Researcher: The target is BtrV, a putative anti-sigma factor antagonist from Bordetella bronchiseptica.

Target sequence: MKLTMDKIDGMLIACLQGVVNSANAEQLEAELAAQVDKGERRVVLDLGRLDYISSAGLRVVLLVAKQLRQVQGELVLCELKPHVREVFEISGFLSIFPVANSREAAAAAFKTALPR

Starting nanobody, numbered sequentially: EVQLVESGGGLVQPGGSLRLSCAASGFTFEDYFMSWVRQAPGKGLEWIGRILLDEFTTYNPSLKSLVTISRDNSKNTLYLQMNSLRAEDTATYYCARVVFVRSGGGKPQLVMDYWGQGTTVTVSS

Co-folded model of the target and the binder:
């Protein structure tokens, strides 16, 4: 698992690569939580290079989204590969969290005045 | 070794309430979806619901007004709160661990890979 980060126009773009499972989920949580603790509020999680995500990985995404919501921030997911999208669909994620087709679409969602 | 042990079953009157517990060991409890399932005497299995976080819980639509699933990760324990119990809620109640599997090159599926031995609830006057 590799996590790379980029800041663009007040947004944090976190690109997650490889496999997320029980062995590395705690590390992923710590890295993302640290960014929220440093003041990041508009976070895009790009899953375009994610090959696999387990229940442990899904738990981390939920916890980070909750952390962001507590400080009036938001997590947007993007670039879901078909097989990862199916995992998010059967787990119920697609009905709960904002999902965009691309980084550009996710950025546009933040620029649009959305109801809380 | 993965172990799931249900407790809290027993005799309860119609209209009563009961909380079941499921003690988990042998795995990192907080990282897994967990489910409750029941089986009434002479009947098939009926799925009650699934939880990953308290805020992220899915219920069988026919039961969702009667049950609440929760978990305490610090105690490795899953709970099922049942209210307004009826005679038809008489069953053996099982907890189960849930995983994603991919078989035969098909879509990923949620399956229950380890089960407890169950605890029996009898709703009777």
């Amino acid at each position: 698992m590799k996590l790379t980060m980029d800041k663009i126009d007040g947004m944090l773009i976190a690109c997650l690569q490889g496999v997320v499972n029980s062995a590395n989920a705690e590390q992923l949580e710590a890295e993302l939580a640290a960014q929220v603790d440093k003041g990041e509020r508009r976070v895009v999680l790009d899953l375009g290079r994610l090959d696999y995500i387990s229940s442990a990985g899904l738990r981390v995404v939920l916890l980070v989204a909750k952390q962001l919501r507590q400080v009036q921030g938001e997590l947007v997911l993007c670039e879901l590969k078909p097989h990862v999208r199916e995992v998010f669909e059967i787990s119920g994620f697609l009905s709960i969290f904002p999902v965009a087709n691309s980084r550009e679409a996710a950025a546009a969602a933040f620029k649009t005045a959305l109801p809380r | 070794e993965v172990q799931l042990v249900e407790s809290g079953g027993g005799l309860v009157q119609p209209g009563g309430s009961l909380r079941l517990s499921c003690a988990a060991s042998g795995f990192t409890f907080e990282d897994y979806f967990m489910s409750w399932v029941r089986q009434a005497p002479g009947k098939g299995l009926e799925w009650i619901g699934r939880i990953l976080l308290d805020e992220f819980t899915t219920y069988n639509p026919s039961l969702k007004s009667l049950v609440t699933i929760s978990r305490d990760n610090s105690k490795n324990t899953l709970y099922l709160q049942m209210n307004s119990l009826r005679a038809e809620d008489t069953a053996t109640y099982y907890c189960a661990r849930v995983v994603f599997v991919r078989s035969g090159g098909g879509k990923p599926q949620l399956v229950m890979d380890y089960w407890g031995q169950g605890t029996t609830v009898t709703v009777s006057s």

Modeller: All structures and binding effects here are predicted, not measured.

Researcher: The first round is F33N, in CDR1. The binder's Phe33 rests against target Ser55, Leu58 and Ser91. What happens?

Modeller: The design is predicted to bind far more weakly, and no reliable pose emerges. A small polar amide probably cannot replace the ring's nonpolar contact with target Leu58.

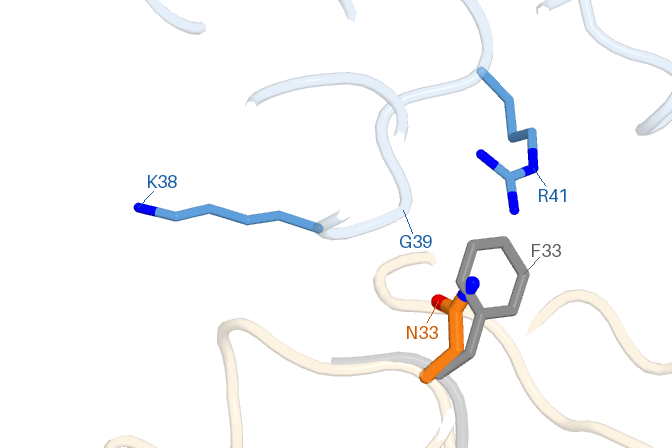
F33N, with the old binder laid onto the new pose: old side chain gray, new one orange, and target Lys38, Gly39 and Arg41 blue. Throughout, dashed lines are the polar contacts of just the one model drawn; some don't hold up in repeat predictions, and the text doesn't count them.

Researcher: What about L110W in CDR3, where the leucine touches target Ile90?

Modeller: It is far inferior by the score, with no dependable placement of the binder. Tryptophan keeps the position hydrophobic, so its bulk and shape are the likely problem.

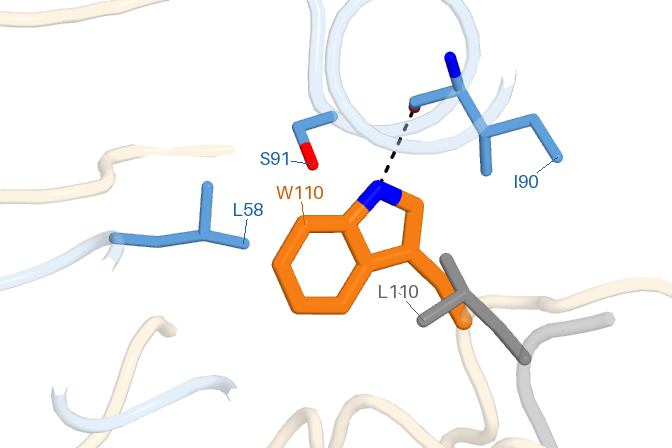
L110W, with target Leu58, Ile90 and Ser91.

Researcher: In CDR2, Leu53 lies against target Leu62 and Leu63. How does L53W fare?

Modeller: By the model, it is much less likely to bind. The pose is uncertain, but a broad, rigid indole may fit this helix surface less well than leucine does.

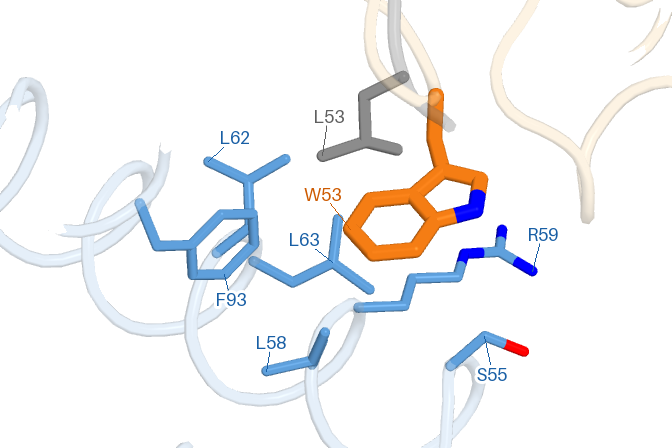
L53W, with target Leu58, Arg59, Leu62 and Leu63.

Researcher: Next is V98E+K107Y. In CDR3, Val98 grazes target Ser55, and Lys107 leans on target Glu86.

Modeller: The pair is predicted to be very harmful and yields no trustworthy complex. Adding a negative charge while removing a positive one near target Glu86 could be unfavorable, though neither mutation can be blamed alone.

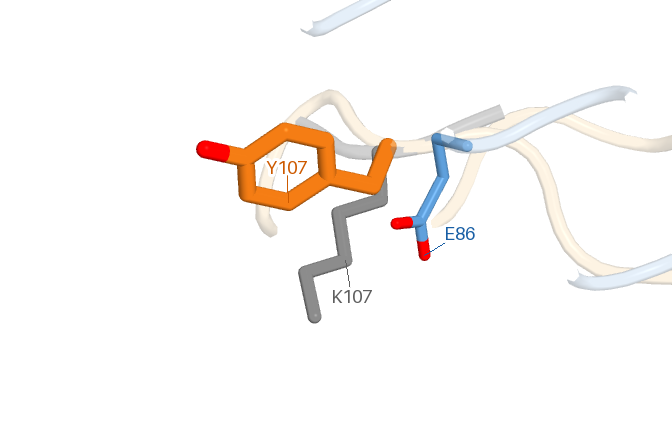
K107Y, with target Glu86.

Researcher: And L53F, replacing the leucine beside target Leu62 and Leu63?

Modeller: It is predicted to bind more weakly. The ring meets target Leu58, Arg59, Leu62 and Phe93 but leaves Leu63, while binder Phe33 loses target Ser55 and Leu58. As with tryptophan, an aromatic group here seems to disturb the fit.

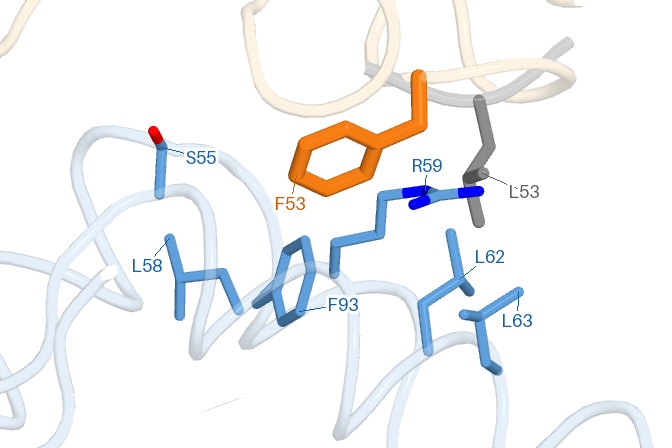
L53F, with target Leu58, Arg59, Leu62, Leu63 and Phe93.

Researcher: Phe100 in CDR3 sits among target Ser55, Leu58, Val87, Ile90 and Ser91. What does F100L do?

Modeller: It is inferior by the score. Of those partners, leucine keeps only Val87, adding packing and a backbone hydrogen bond with target Tyr52. Binder Glu30 also loses target Arg59. Leucine is probably too small to span the patch.

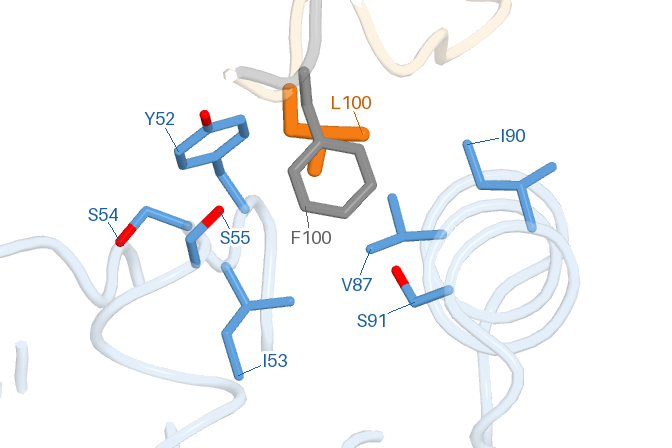
F100L, with target Tyr52, Ser55, Val87, Ile90 and Ser91.

Researcher: Now F56M+Q109F. Phe56 in CDR2 covers target Leu62, Ser91, Gly92, Phe93 and Ile96, while Gln109 in CDR3 just brushes target Ile90.

Modeller: Together they are predicted to weaken binding. Methionine keeps all those partners but Gly92, binder Phe109 finds no stable contact, and binder Leu52 loses target Leu58 and Arg59. That lost packing may matter, but this round cannot separate the mutations.

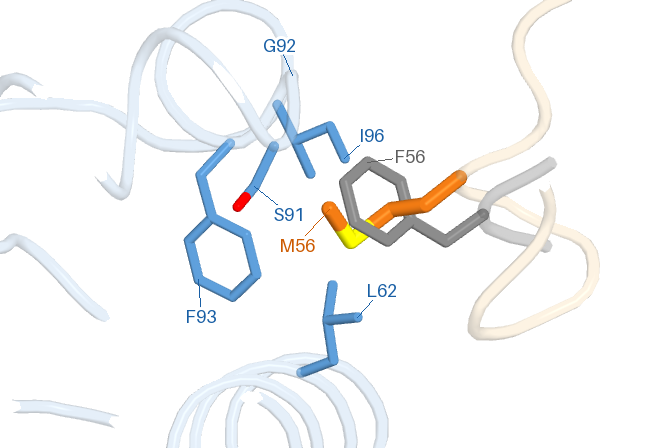
F56M, with target Leu62, Ser91, Gly92, Phe93 and Ile96.

Researcher: F56Y adds a hydroxyl to that same ring, beside target Leu62, Phe93 and Ile96. What follows?

Modeller: The design is far less likely to bind, by the model, and has no convincing pose. This largely nonpolar site may bury the hydroxyl without offering it a hydrogen bond.

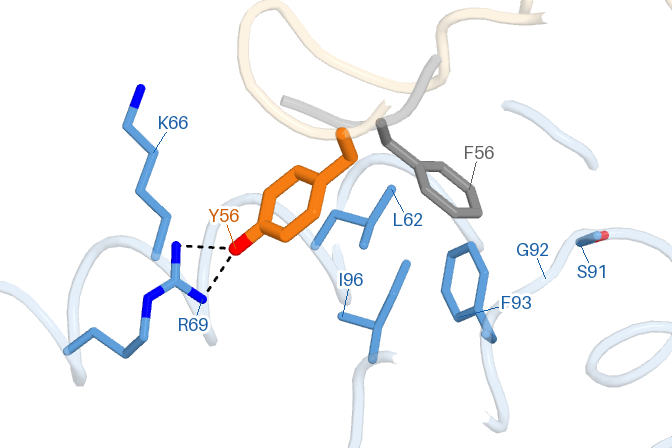
F56Y, with target Leu62, Lys66, Phe93 and Ile96.

Researcher: What about V98N, at the CDR3 valine that skims target Ser55?

Modeller: It is predicted to bind more tightly and becomes the parent sequence. Asparagine still hardly reaches target Ser55, although binder Leu52 gains packing against target Leu62. The contacts do not clearly explain the gain.

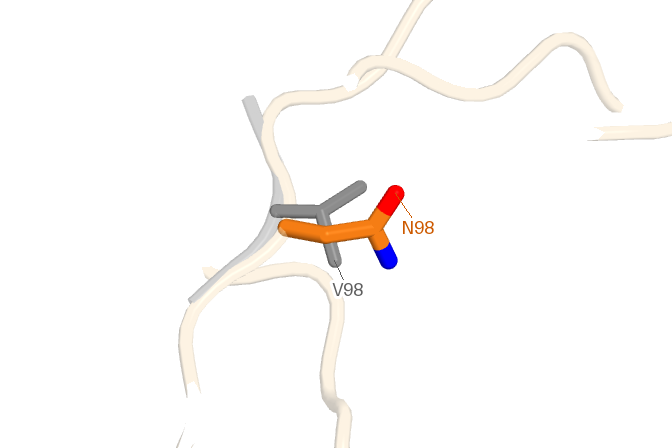
V98N, with no target residue close enough to draw.

Researcher: Then D31Y+N98I. Asp31 in CDR1 touches target Ala56, bonds to it backbone to backbone, and forms a salt bridge with target Arg59. Binder Asn98 grazes target Ser55.

Modeller: The pair is predicted to be helpful, and both enter the parent sequence. Binder Tyr31 gives up the salt bridge but keeps target Ala56, adding packing with target Ser22 and a backbone hydrogen bond to target Ser55. Binder Ile98 has no lasting contact. Elsewhere, binder Asp54 pairs with target Lys66, and binder Arg102 bonds to the backbone of target His83. Tyrosine's wider reach may contribute, but the credit belongs to the pair.

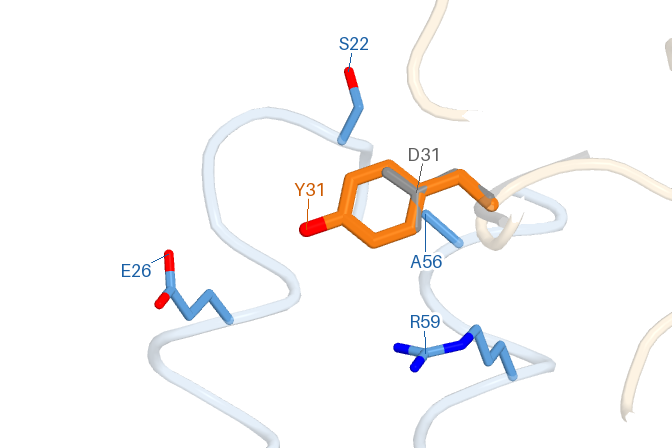
D31Y, with target Ser22, Glu26, Ala56 and Arg59.

Researcher: Next, E30Y+F100L. Glu30 in CDR1 holds target Arg59 by a salt bridge, packing and a backbone hydrogen bond. Binder Phe100 occupies the patch around target Leu58, Val87 and Ile90.

Modeller: This is far inferior to the parent sequence by the score. Binder Tyr30 reaches target Glu29 and Leu63 and stays on Arg59, without the salt bridge. Binder Leu100 contacts target Ser54, Ser55 and Val87 but misses Leu58, Ile90 and Ser91. Lost charge pairing and reduced nonpolar coverage could both contribute.

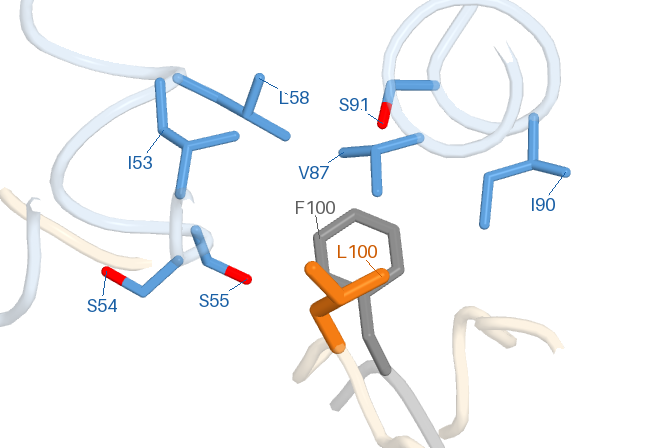
F100L, with target Ser54, Ser55, Leu58, Val87 and Ile90.

Researcher: Thr58 in CDR2 has no consistent contact with the target. How does T58N do?

Modeller: It is predicted to be harmful. Asparagine only brushes target Ser91, while binder Tyr31 loses its backbone bond with target Ala56 and binder Phe100 loses target Ile90. Threonine may help support the binder's local shape.

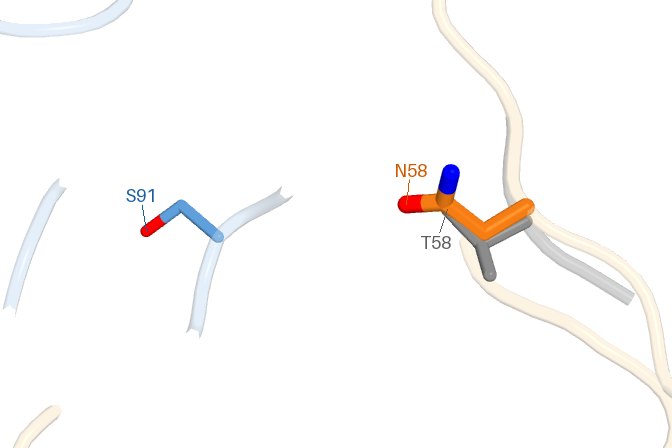
T58N, with target Ser91.

Researcher: And F100M, replacing the ring that touches target Ser55, Leu58, Val87, Ile90 and Ser91?

Modeller: Predicted binding is weaker. Methionine retains only target Ser55 and Val87. Taken with leucine, this suggests that the site needs the ring's breadth as well as its hydrophobicity.

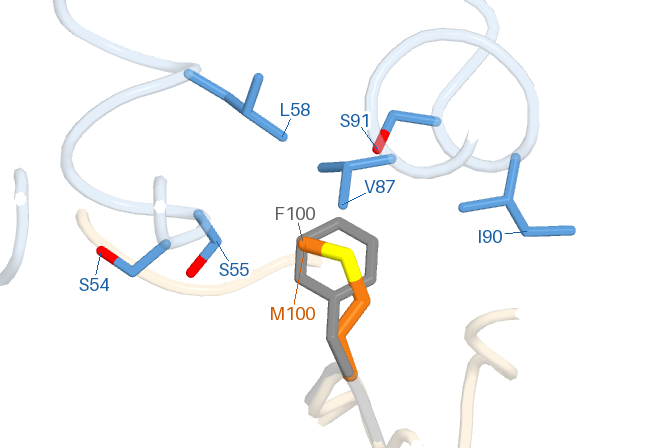
F100M, with target Ser55, Leu58, Val87, Ile90 and Ser91.

Researcher: Pro108 in CDR3 lies against target Glu86 and Val87. What about P108L?

Modeller: It is predicted to be harmless, but brings no gain and is not kept. Leucine preserves both contacts and adds a backbone hydrogen bond to target Glu86. Either nonpolar side chain seems adequate here.

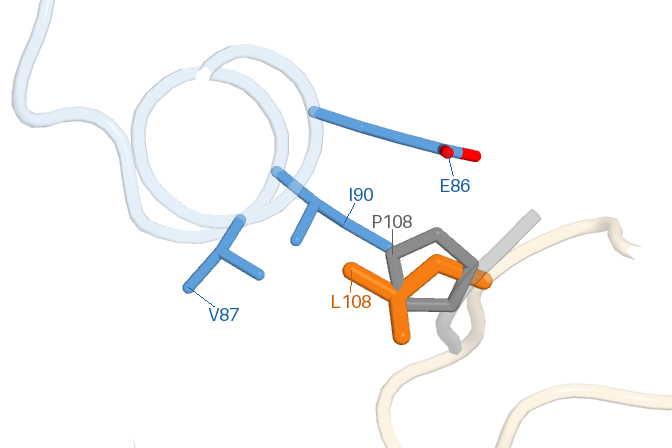
P108L, with target Glu86, Val87 and Ile90.

Researcher: Arg50 in CDR2 hydrogen-bonds to the backbone of target Ile90. What does R50H do?

Modeller: By the model, binding becomes much less likely. Histidine scarcely reaches target Ile90 and Ser91, and binder Arg102 loses its bond to the target His83 backbone and its salt bridge with target Glu86. Arginine's length probably allows a hydrogen bond that helps position the binder.

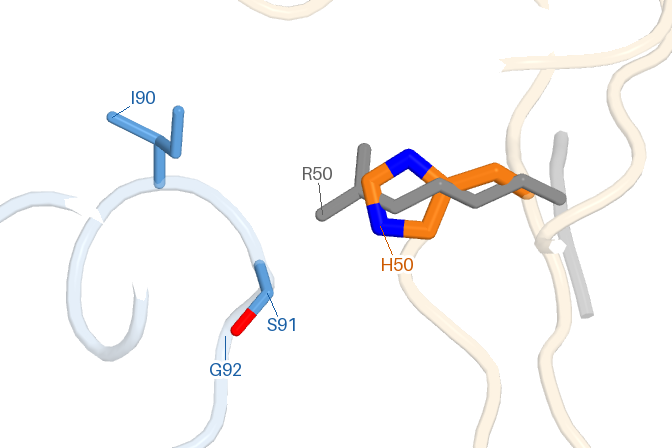
R50H, with target Ile90, Ser91 and Gly92.

Researcher: Now D54E in CDR2, where the aspartate forms a salt bridge with target Lys66.

Modeller: It is superior by the score and joins the parent sequence. Yet the longer glutamate makes no persistent target contact, and nothing new appears elsewhere, so the contacts leave this result unexplained.

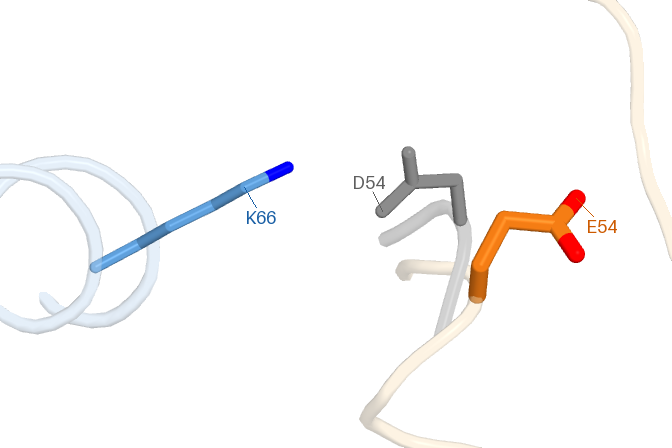
D54E, with target Lys66.

Researcher: What about F56M alone? Binder Phe56 still covers target Leu62, Ser91, Gly92, Phe93 and Ile96.

Modeller: Predicted binding is about the same, and the parent sequence keeps phenylalanine. Methionine holds target Leu62, Phe93 and Ile96, so nonpolar packing apparently suffices. This casts suspicion on Q109F in the earlier pair, although the parent sequence has since changed.

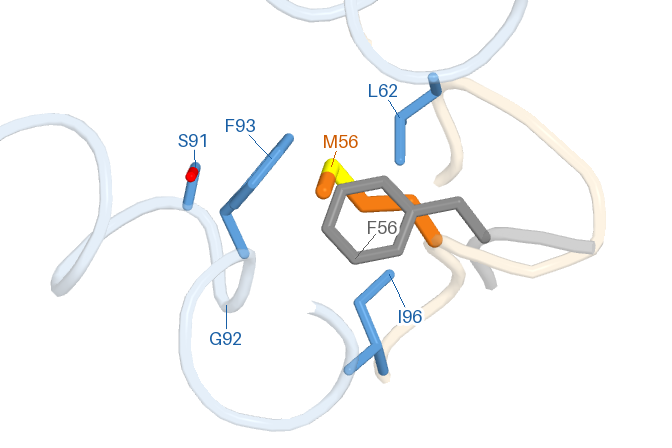
F56M, with target Leu62, Ser91, Gly92, Phe93 and Ile96.

Researcher: Arg102 in CDR3 rests on target His83, hydrogen-bonds to its side chain and backbone, and pairs with target Glu86. How does R102N fare?

Modeller: It is predicted to bind more weakly. Asparagine makes no sustained contact, probably because it is too short to reach target His83 and has no charge to offer Glu86.

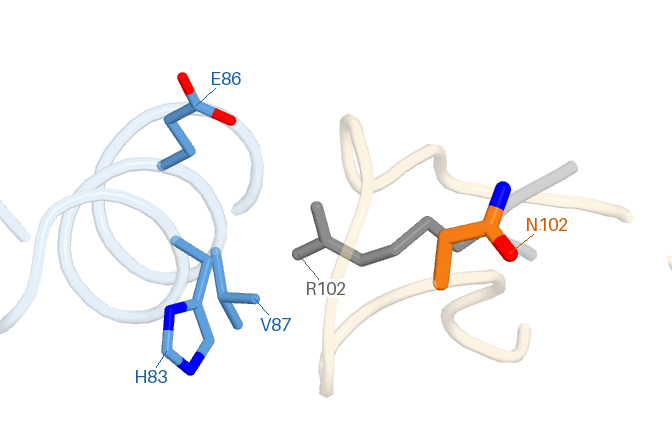
R102N, with target His83, Glu86 and Val87.

Researcher: And L52A+F56S in CDR2? Leu52 touches target Leu58, Arg59 and Leu62, and binder Phe56 covers the patch around target Phe93 and Ile96.

Modeller: The pair is predicted to be very harmful, leaving no credible pose. Shrinking both side chains probably removes much of the loop's hydrophobic contact, though their separate effects are unknown.

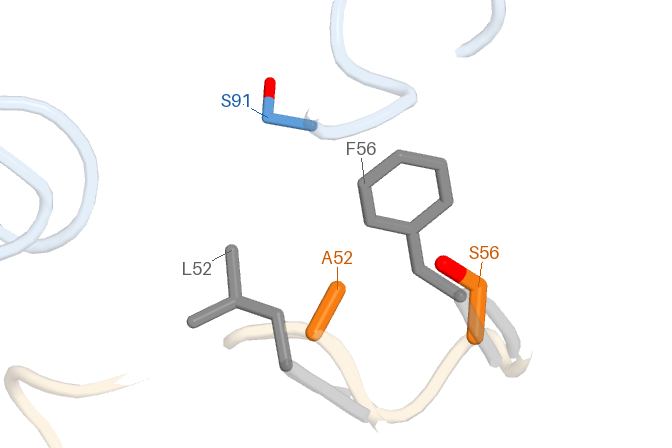
L52A+F56S, with the old binder laid onto the new pose and target Ser91 drawn.

Researcher: Which design is best overall?

Modeller: The one carrying D31Y+D54E+V98I relative to the start. It is far superior to the starting nanobody by the score, and its interface is confidently predicted.

Final sequence: EVQLVESGGGLVQPGGSLRLSCAASGFTFEYYFMSWVRQAPGKGLEWIGRILLEEFTTYNPSLKSLVTISRDNSKNTLYLQMNSLRAEDTATYYCARIVFVRSGGGKPQLVMDYWGQGTTVTVSS

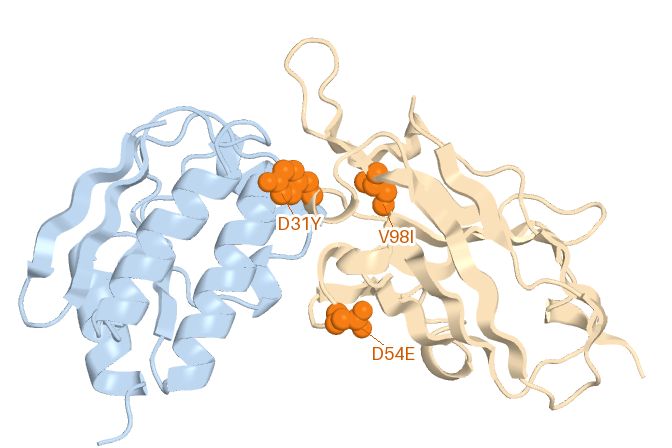
The final complex, with the target pale blue, the binder pale orange, and side chains that differ from the start as orange spheres.

Researcher: What does this target want from a binder?

Modeller: The predictions favor closely fitted nonpolar side chains over target Leu58, Leu62, Leu63, Val87, Ile90, Phe93 and Ile96. On the binder, that means phenylalanine at 33 and 100, leucine at 53 and 110, and phenylalanine or methionine at 56, with Leu52 packing alongside. Position 108 accepts proline or leucine.

Around that core, they favor binder Arg50 reaching the target Ile90 backbone and binder Arg102 reaching target His83 and Glu86. The best design also pairs binder Glu30, Glu55 and Lys107 with target Arg59, Lys66 and Glu86, respectively. Binder Tyr31 and Ile98 are favored together, and Glu54 for no evident reason.

In the binder, the predictions argue against aromatics at 53, tryptophan at 110, asparagine at 33 or 58, tyrosine at 56, leucine or methionine at 100, and shortening the arginines at 50 and 102.